Scientist: What is the target, and where is its site?

Colleague: It is a DUF4286 domain-containing protein from the Bacteroidota/Chlorobiota group. The site lies mostly on beta strands, with some loop and helix residues. Every structure and binding verdict here comes from computation, not measurement.

Scientist: The target sequence is: MVLYNVTVGIDIDVEEEWLNWMREHHIPAVMNTGMFIEHKIFKVLSQEEEQSVSYSIQYFAENIDKVVEYLNSYAPPLVEAHRARYKDRHVAFRTLLEEVQ

The starting 67-residue minibinder is: SKEDEELVKRELLKLQLKILKILKKYGELGDEKYKEEAYKEFDKFQKEYGNVGGKSIRITPLLNYIN

The predicted pose of the binder on its target:
Amino acid sequence: MVLYNVTVGIDIDVEEEWLNWMREHHIPAVMNTGMFIEHKIFKVLSQEEEQSVSYSIQYFAENIDKVVEYLNSYAPPLVEAHRARYKDRHVAFRTLLEEVQ
Amino acid sequence: SKEDEELVKRELLKLQLKILKILKKYGELGDEKYKEEAYKEFDKFQKEYGNVGGKSIRITPLLNYIN
Repeated sequence: MVLYNVTVGIDIDVEEEWLNWMREHHIPAVMNTGMFIEHKIFKVLSQEEEQSVSYSIQYFAENIDKVVEYLNSYAPPLVEAHRARYKDRHVAFRTLLEEVQ
Repeated sequence: SKEDEELVKRELLKLQLKILKILKKYGELGDEKYKEEAYKEFDKFQKEYGNVGGKSIRITPLLNYIN
């Protein structure tokens, strides 16, 4: 199982609107690609930034090939939709995590 | 161990927050050196925490997908 993690810092004055959009539109759009089997969203409980809050949006894929297909075939317009809507109101980056044993 | 798992979780959180700060500067200033700085932090984390307590974790940054 592979974790596709999106880390987002979002301005506090748009946090509620961003969460509603994430739950109602963006996360469903990512899940509807069929590349991920589960998702979770966590708010980072830190007081390091007073004007922004951080979230981890986690998408779980069965294997790395599913994530590679997502990134190659589906991700560009989905990433752009989020970036364009919250331009100058957020910072985001993406990481792949896997447990190697 | 449980202690090793909590250590890795705390350090991963610290890394994520540090990367957000670096990439905020990249977005504001447009200087590619901030992407290099971010890669250095990922490499540092991977070397220090990528194999703890007989478990290993691989973290791969996708810095082409910033903002």

The first candidate combines L12W, in the binder's first helix, with I66V, in a loop. What do the old residues touch, and what happens?

Colleague: The start has no reliable pose to read contacts from. The candidate outperforms it by far in silico and becomes the parent. Trp12 lies against target Thr95 and Leu97, while Val66 grazes target Ala92 and Arg94. The broad indole may anchor the helix, though neither change is isolated.

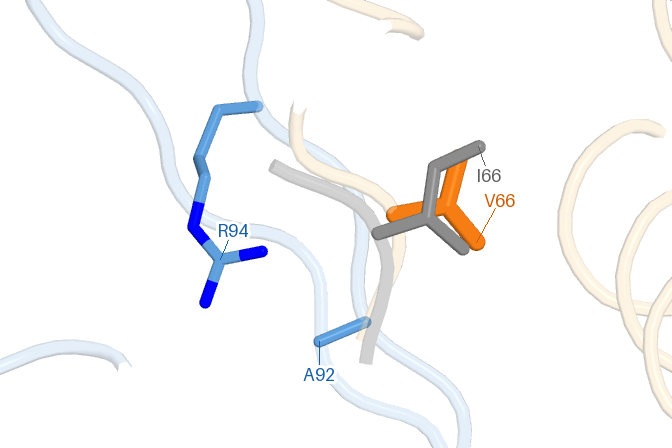
I66V beside target Ala92 and Arg94, with the old side chain gray, the new one orange and target residues blue. In every panel, a dashed line is a polar contact in that particular model; the discussion ignores those that don't recur across predictions.

Scientist: Binder Lys24, in the first helix, touches target Val91, and binder Phe42, in the second, touches target Phe93. What about K24R with F42L?

Colleague: A large predicted loss. Both contacts persist, and Arg24 adds salt bridges to target Asp11 and Glu49. However, binder Trp12 and Leu20 lose target Thr95 and Phe93 respectively, which may outweigh the charge pairing.

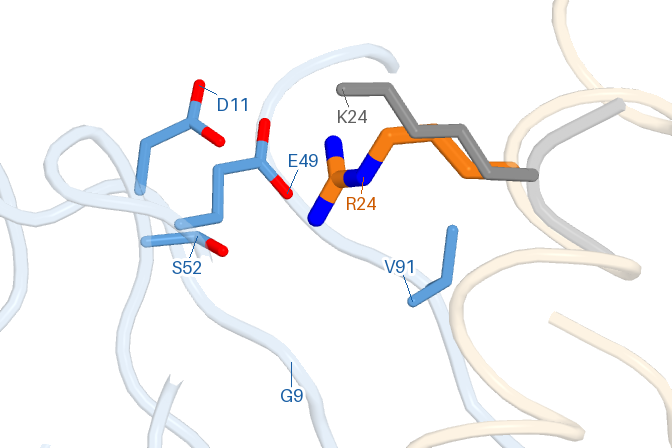
K24R near target Asp11, Glu49 and Val91.

Scientist: And K24R alone?

Colleague: It underperforms in silico. Arg24 keeps target Val91 and hydrogen-bonds to target Ser52, while binder Trp12 trades target Thr95 for Asn5. The bulkier tip may nudge the helix.

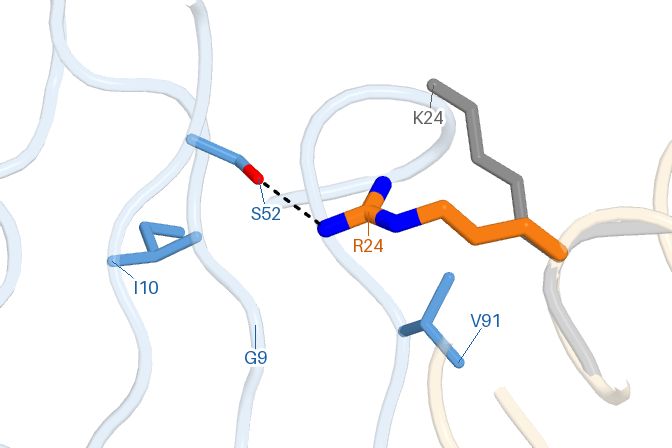
K24R near target Ser52 and Val91.

Scientist: Suppose K24R comes with T60I, in the binder's strand, where Thr60 pairs backbones with target Leu96?

Colleague: Again a predicted loss. Ile60 preserves the pairing, and Arg24 forms a salt bridge with target Asp11. Isoleucine adds no contact of its own, so it seems to offer no compensation.

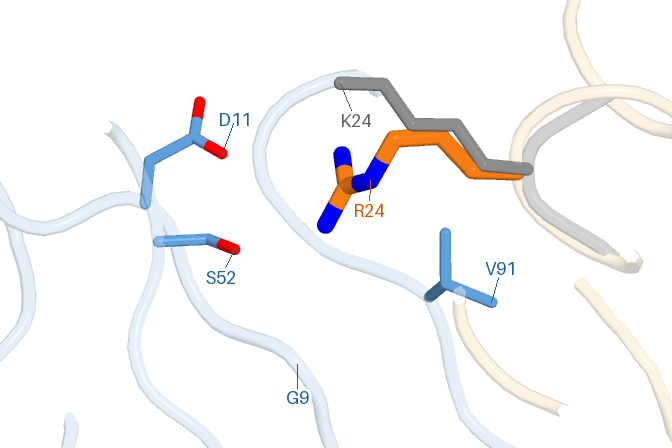
K24R near target Asp11 and Val91.

Scientist: Binder Ser56 touches and pairs backbones with target Val100. Binder Leu62, just past the strand, nestles against target Tyr4, Arg94 and Leu96, pairing backbones with that arginine. How do S56L and L62Y fare?

Colleague: They underperform badly in silico, leaving no dependable pose. Either larger side chain could be responsible.

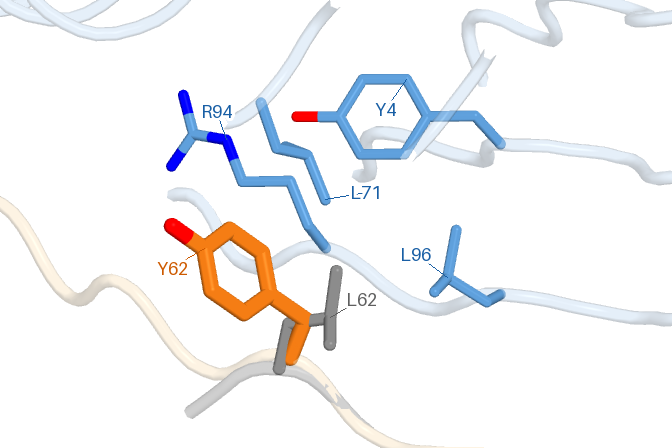
L62Y with target Tyr4, Leu71, Arg94 and Leu96.

Scientist: What if only that leucine changes, as L62F?

Colleague: The predicted loss is large, and the binder again cannot be placed reliably. A rigid ring probably fits this spot less well than branched leucine.

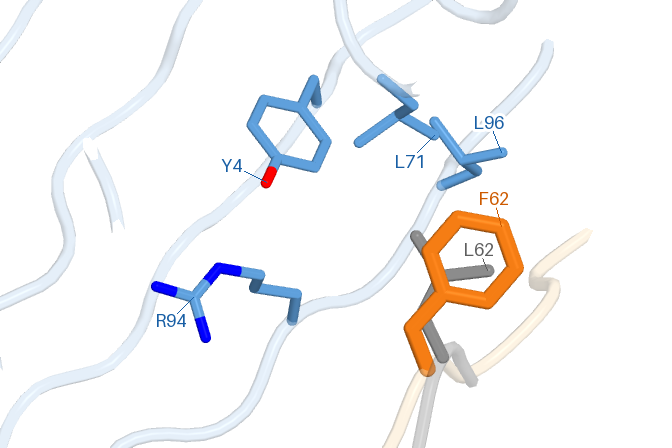
L62F with target Tyr4, Leu71, Arg94 and Leu96.

Scientist: In the binder's first helix, Leu17 touches target Val44, and Leu20 spans target Thr7, Val8, Gly9, Val91 and Phe93. What do L17V and L20Y do?

Colleague: The prediction is essentially level, so the parent stays. Val17 still reaches target Val44. Tyr20 keeps target Gly9 and Val91 and hydrogen-bonds to target Ser52, perhaps offsetting its reduced packing.

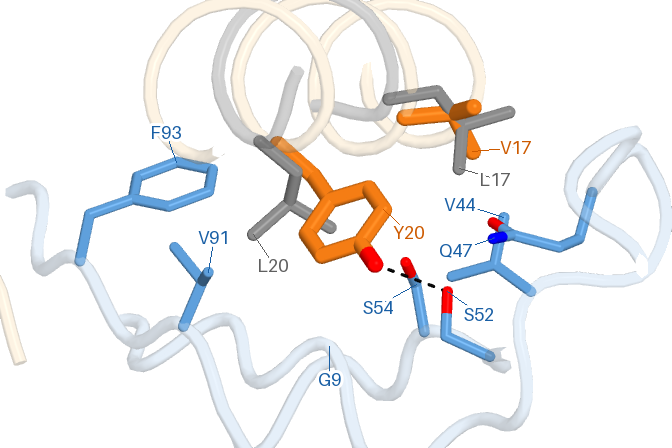
L17V and L20Y near target Gly9, Val44, Ser52 and Val91.

Scientist: And L17Y, at that same contact with target Val44?

Colleague: It falls far below the parent in silico. Tyr17 meets target Gln47 instead, and binder Lys24 loses target Val91. The ring may be too large for leucine's place.

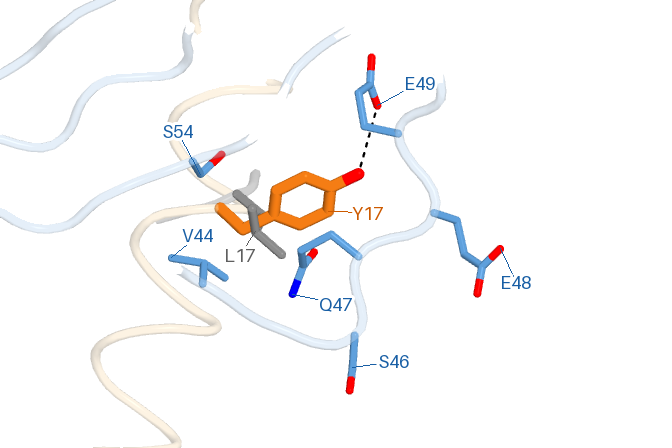
L17Y near target Val44 and Gln47.

Scientist: What about W12Y with V66Q? Binder Trp12 covers target Thr95 and Leu97, and binder Val66 brushes target Ala92 and Arg94.

Colleague: That pair brings a large predicted loss. Tyr12 keeps target Leu97 and hydrogen-bonds to target Asn5 and Thr95, while Gln66 makes no lasting contact. Polar bonds may be a poor substitute for the indole's surface, but glutamine could also contribute.

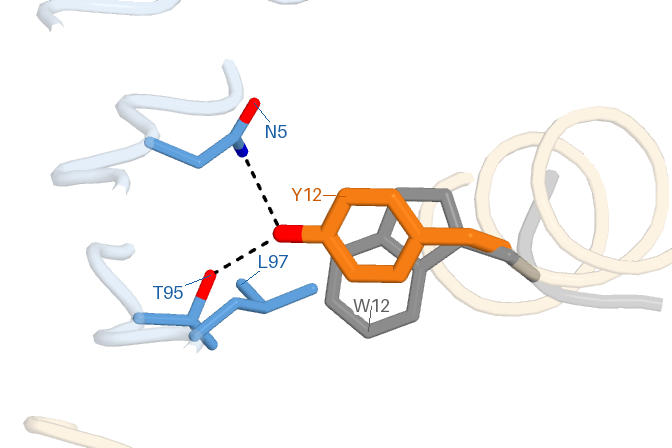
W12Y with target Asn5, Thr95 and Leu97.

Scientist: Binder Phe42 rests on target Phe93, and binder Ile59, in the strand, on target Leu97. How do F42S and I59L compare?

Colleague: They underperform heavily in silico. Ser42 has no stable partner, and Leu59 shifts to target Thr95. Uncovering the target's phenylalanine is a plausible cost, although the two effects cannot be separated.

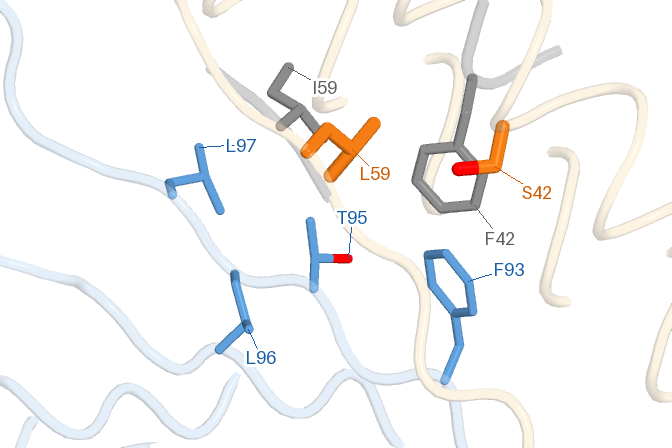
F42S and I59L near target Phe93, Thr95 and Leu97.

Scientist: Binder Leu13, in the first helix, also touches target Val44. What does L13A give?

Colleague: A predicted gain, making this the parent. Ala13 hardly reaches that valine, so contacts do not explain the result. Alanine favors helices, and its small size might let this one settle more comfortably.

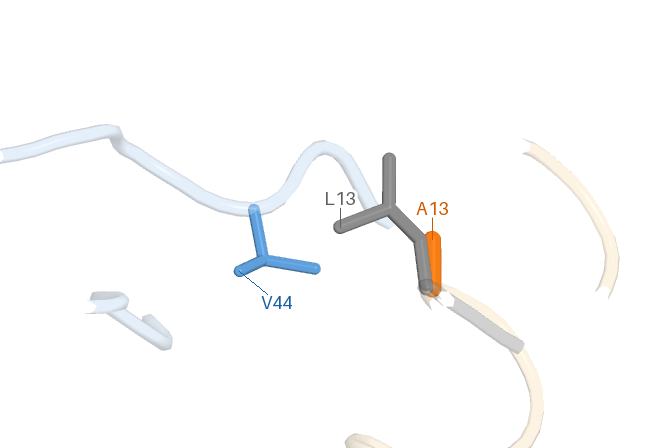
L13A beside target Val44.

Scientist: On this parent, binder Lys24 still touches target Val91. How does K24R do here?

Colleague: It underperforms by a wide margin in silico. Arg24 keeps that contact without adding another, and binder Asn67 loses hydrogen bonds to target Ala92 and Arg94. Preserving the positive charge is apparently insufficient.

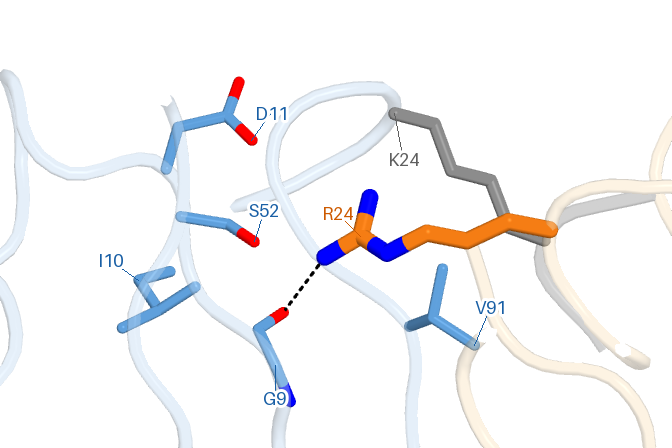
K24R near target Asp11, Ser52 and Val91.

Scientist: What about T60Y, where the binder's threonine pairs backbones with target Leu96?

Colleague: A steep predicted loss follows. Tyr60 keeps the pairing, lies against target Leu96 and Glu98, and hydrogen-bonds to the glutamate. Binder Asn67 loses its bonds to target Ala92 and Arg94, so the local additions may come with a poorer fit elsewhere.

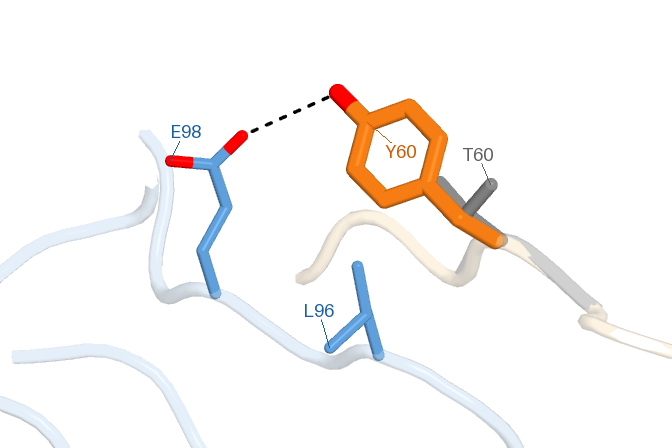
T60Y with target Leu96 and Glu98.

Scientist: Consider L62F with Y65D. Binder Leu62 sits against target Tyr4, Arg94 and Leu96. Tyr65, in the same binder loop, touches target Val79 and hydrogen-bonds with target Leu71 and Arg94.

Colleague: The candidate greatly underperforms in silico. Phe62 has a defined position this time, but exchanges target Tyr4 for Leu71. Asp65 loses the bond to that leucine's backbone. Together they seem to reseat the loop unfavorably.

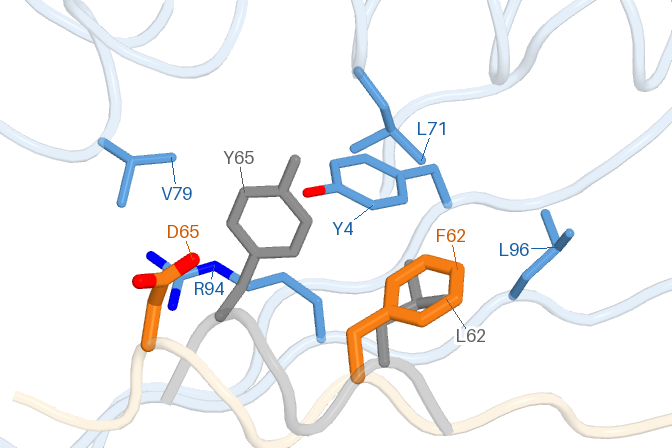
L62F and Y65D near target Tyr4, Leu71, Val79 and Arg94.

Scientist: And L62D at that leucine, together with I59Y, where the binder's isoleucine touches target Leu97?

Colleague: Another large predicted loss. Tyr59 only skims target Thr95, and Asp62 scarcely meets target Phe93 and Arg94, with its backbone pairing gone. A carboxylate is probably costly to bury where leucine sat, even near an arginine, though the tyrosine may share the blame.

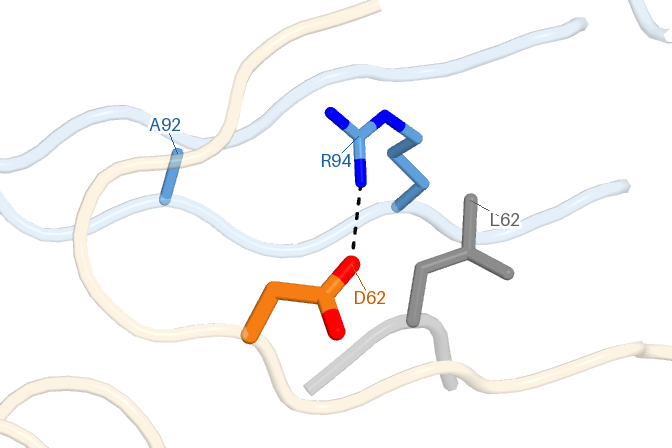
L62D near target Ala92 and Arg94, with the old binder laid onto the new pose.

Scientist: Binder Gly27, in the first helix, has no consistent target contact. What happens with G27K?

Colleague: It outperforms the parent in silico and replaces it. Lys27 hydrogen-bonds to the backbone of target His90 and lies along target Val91, while binder Ile59 adds target Thr95. Lysine's long stem and polar tip probably extend the interface. Binder Asn67 loses its bonds to target Ala92 and Arg94 here too, so their absence alone is unlikely to explain earlier losses.

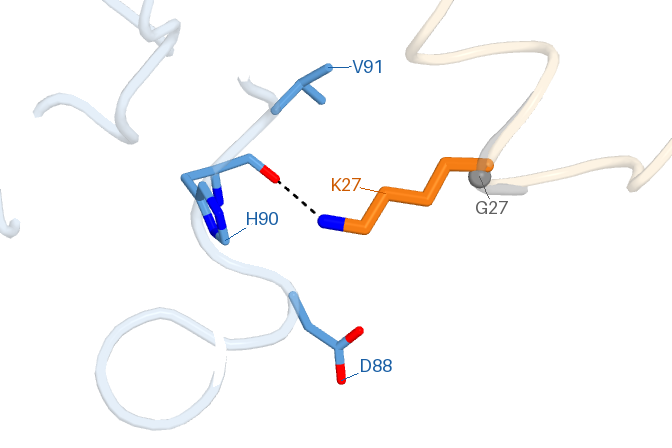
G27K near target Asp88, His90 and Val91.

Scientist: Binder Pro61, in the strand, lightly touches target Arg94 and Thr95, and the backbone of binder Asn67 bonds to target Arg83. What about P61E with N67D?

Colleague: The predicted loss is severe, with no trustworthy pose to explain it. Removing proline's constraint or adding negative charges could each matter.

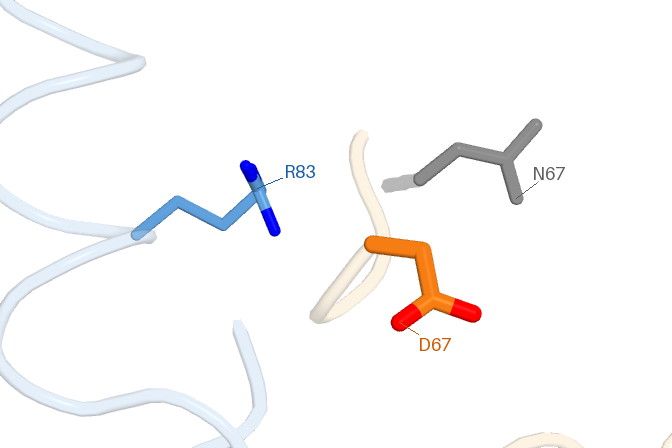
N67D with target Arg83.

Scientist: And K24M, where the binder's lysine touches target Val91?

Colleague: It underperforms sharply in silico. Met24 keeps that contact, but binder Ile59 and Leu62 lose target Thr95 and Tyr4 respectively. Given the arginine results, this position may need both a slim chain and a charged tip, though the contacts do not show why.

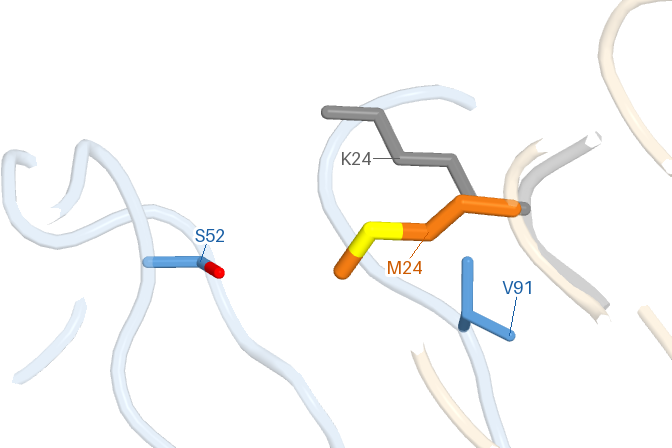
K24M near target Ser52 and Val91.

Scientist: Which design is best overall?

Colleague: The one carrying L12W, L13A, G27K and I66V, a large predicted gain over the start. Its sequence is: SKEDEELVKREWAKLQLKILKILKKYKELGDEKYKEEAYKEFDKFQKEYGNVGGKSIRITPLLNYVN

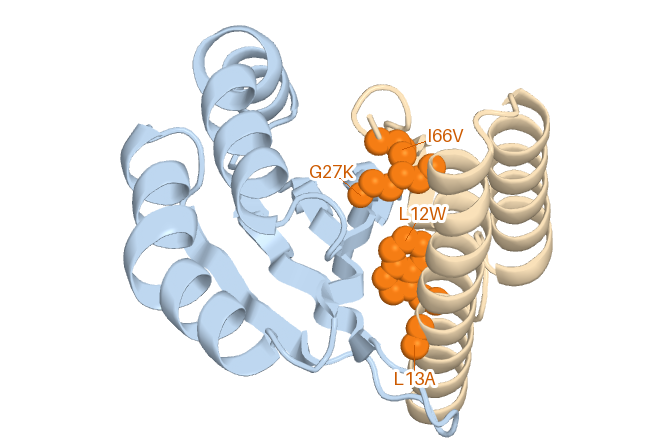
The final complex, with the target pale blue, the binder pale orange and side chains that differ from the start as orange spheres.

Scientist: So what does this target want from a binder?

Colleague: The predictions favor a paired strand alongside a closely packed helix. Binder Ser56, Arg58, Thr60 and Leu62 pair backbones with target Val100, Glu98, Leu96 and Arg94. The binder's nonpolar face offers a broad aromatic at 12 for target Thr95 and Leu97, a modest aliphatic at 17 for target Val44, and Leu20 and Phe42 around target Phe93. At the edges, binder Lys21 and Lys55 form salt bridges with target Glu48 and Glu99.

Within the binder, the predictions also favor small alanine at 13, lysines at 24 and 27, and leucine at 62, while tolerating Val17 and Tyr20 together. They disfavor arginine or methionine at 24, tyrosine at 17 or 60, and every candidate with a ring or an acid at 62. Extra hydrogen bonds and salt bridges do not reliably improve predicted binding when existing packing is disturbed.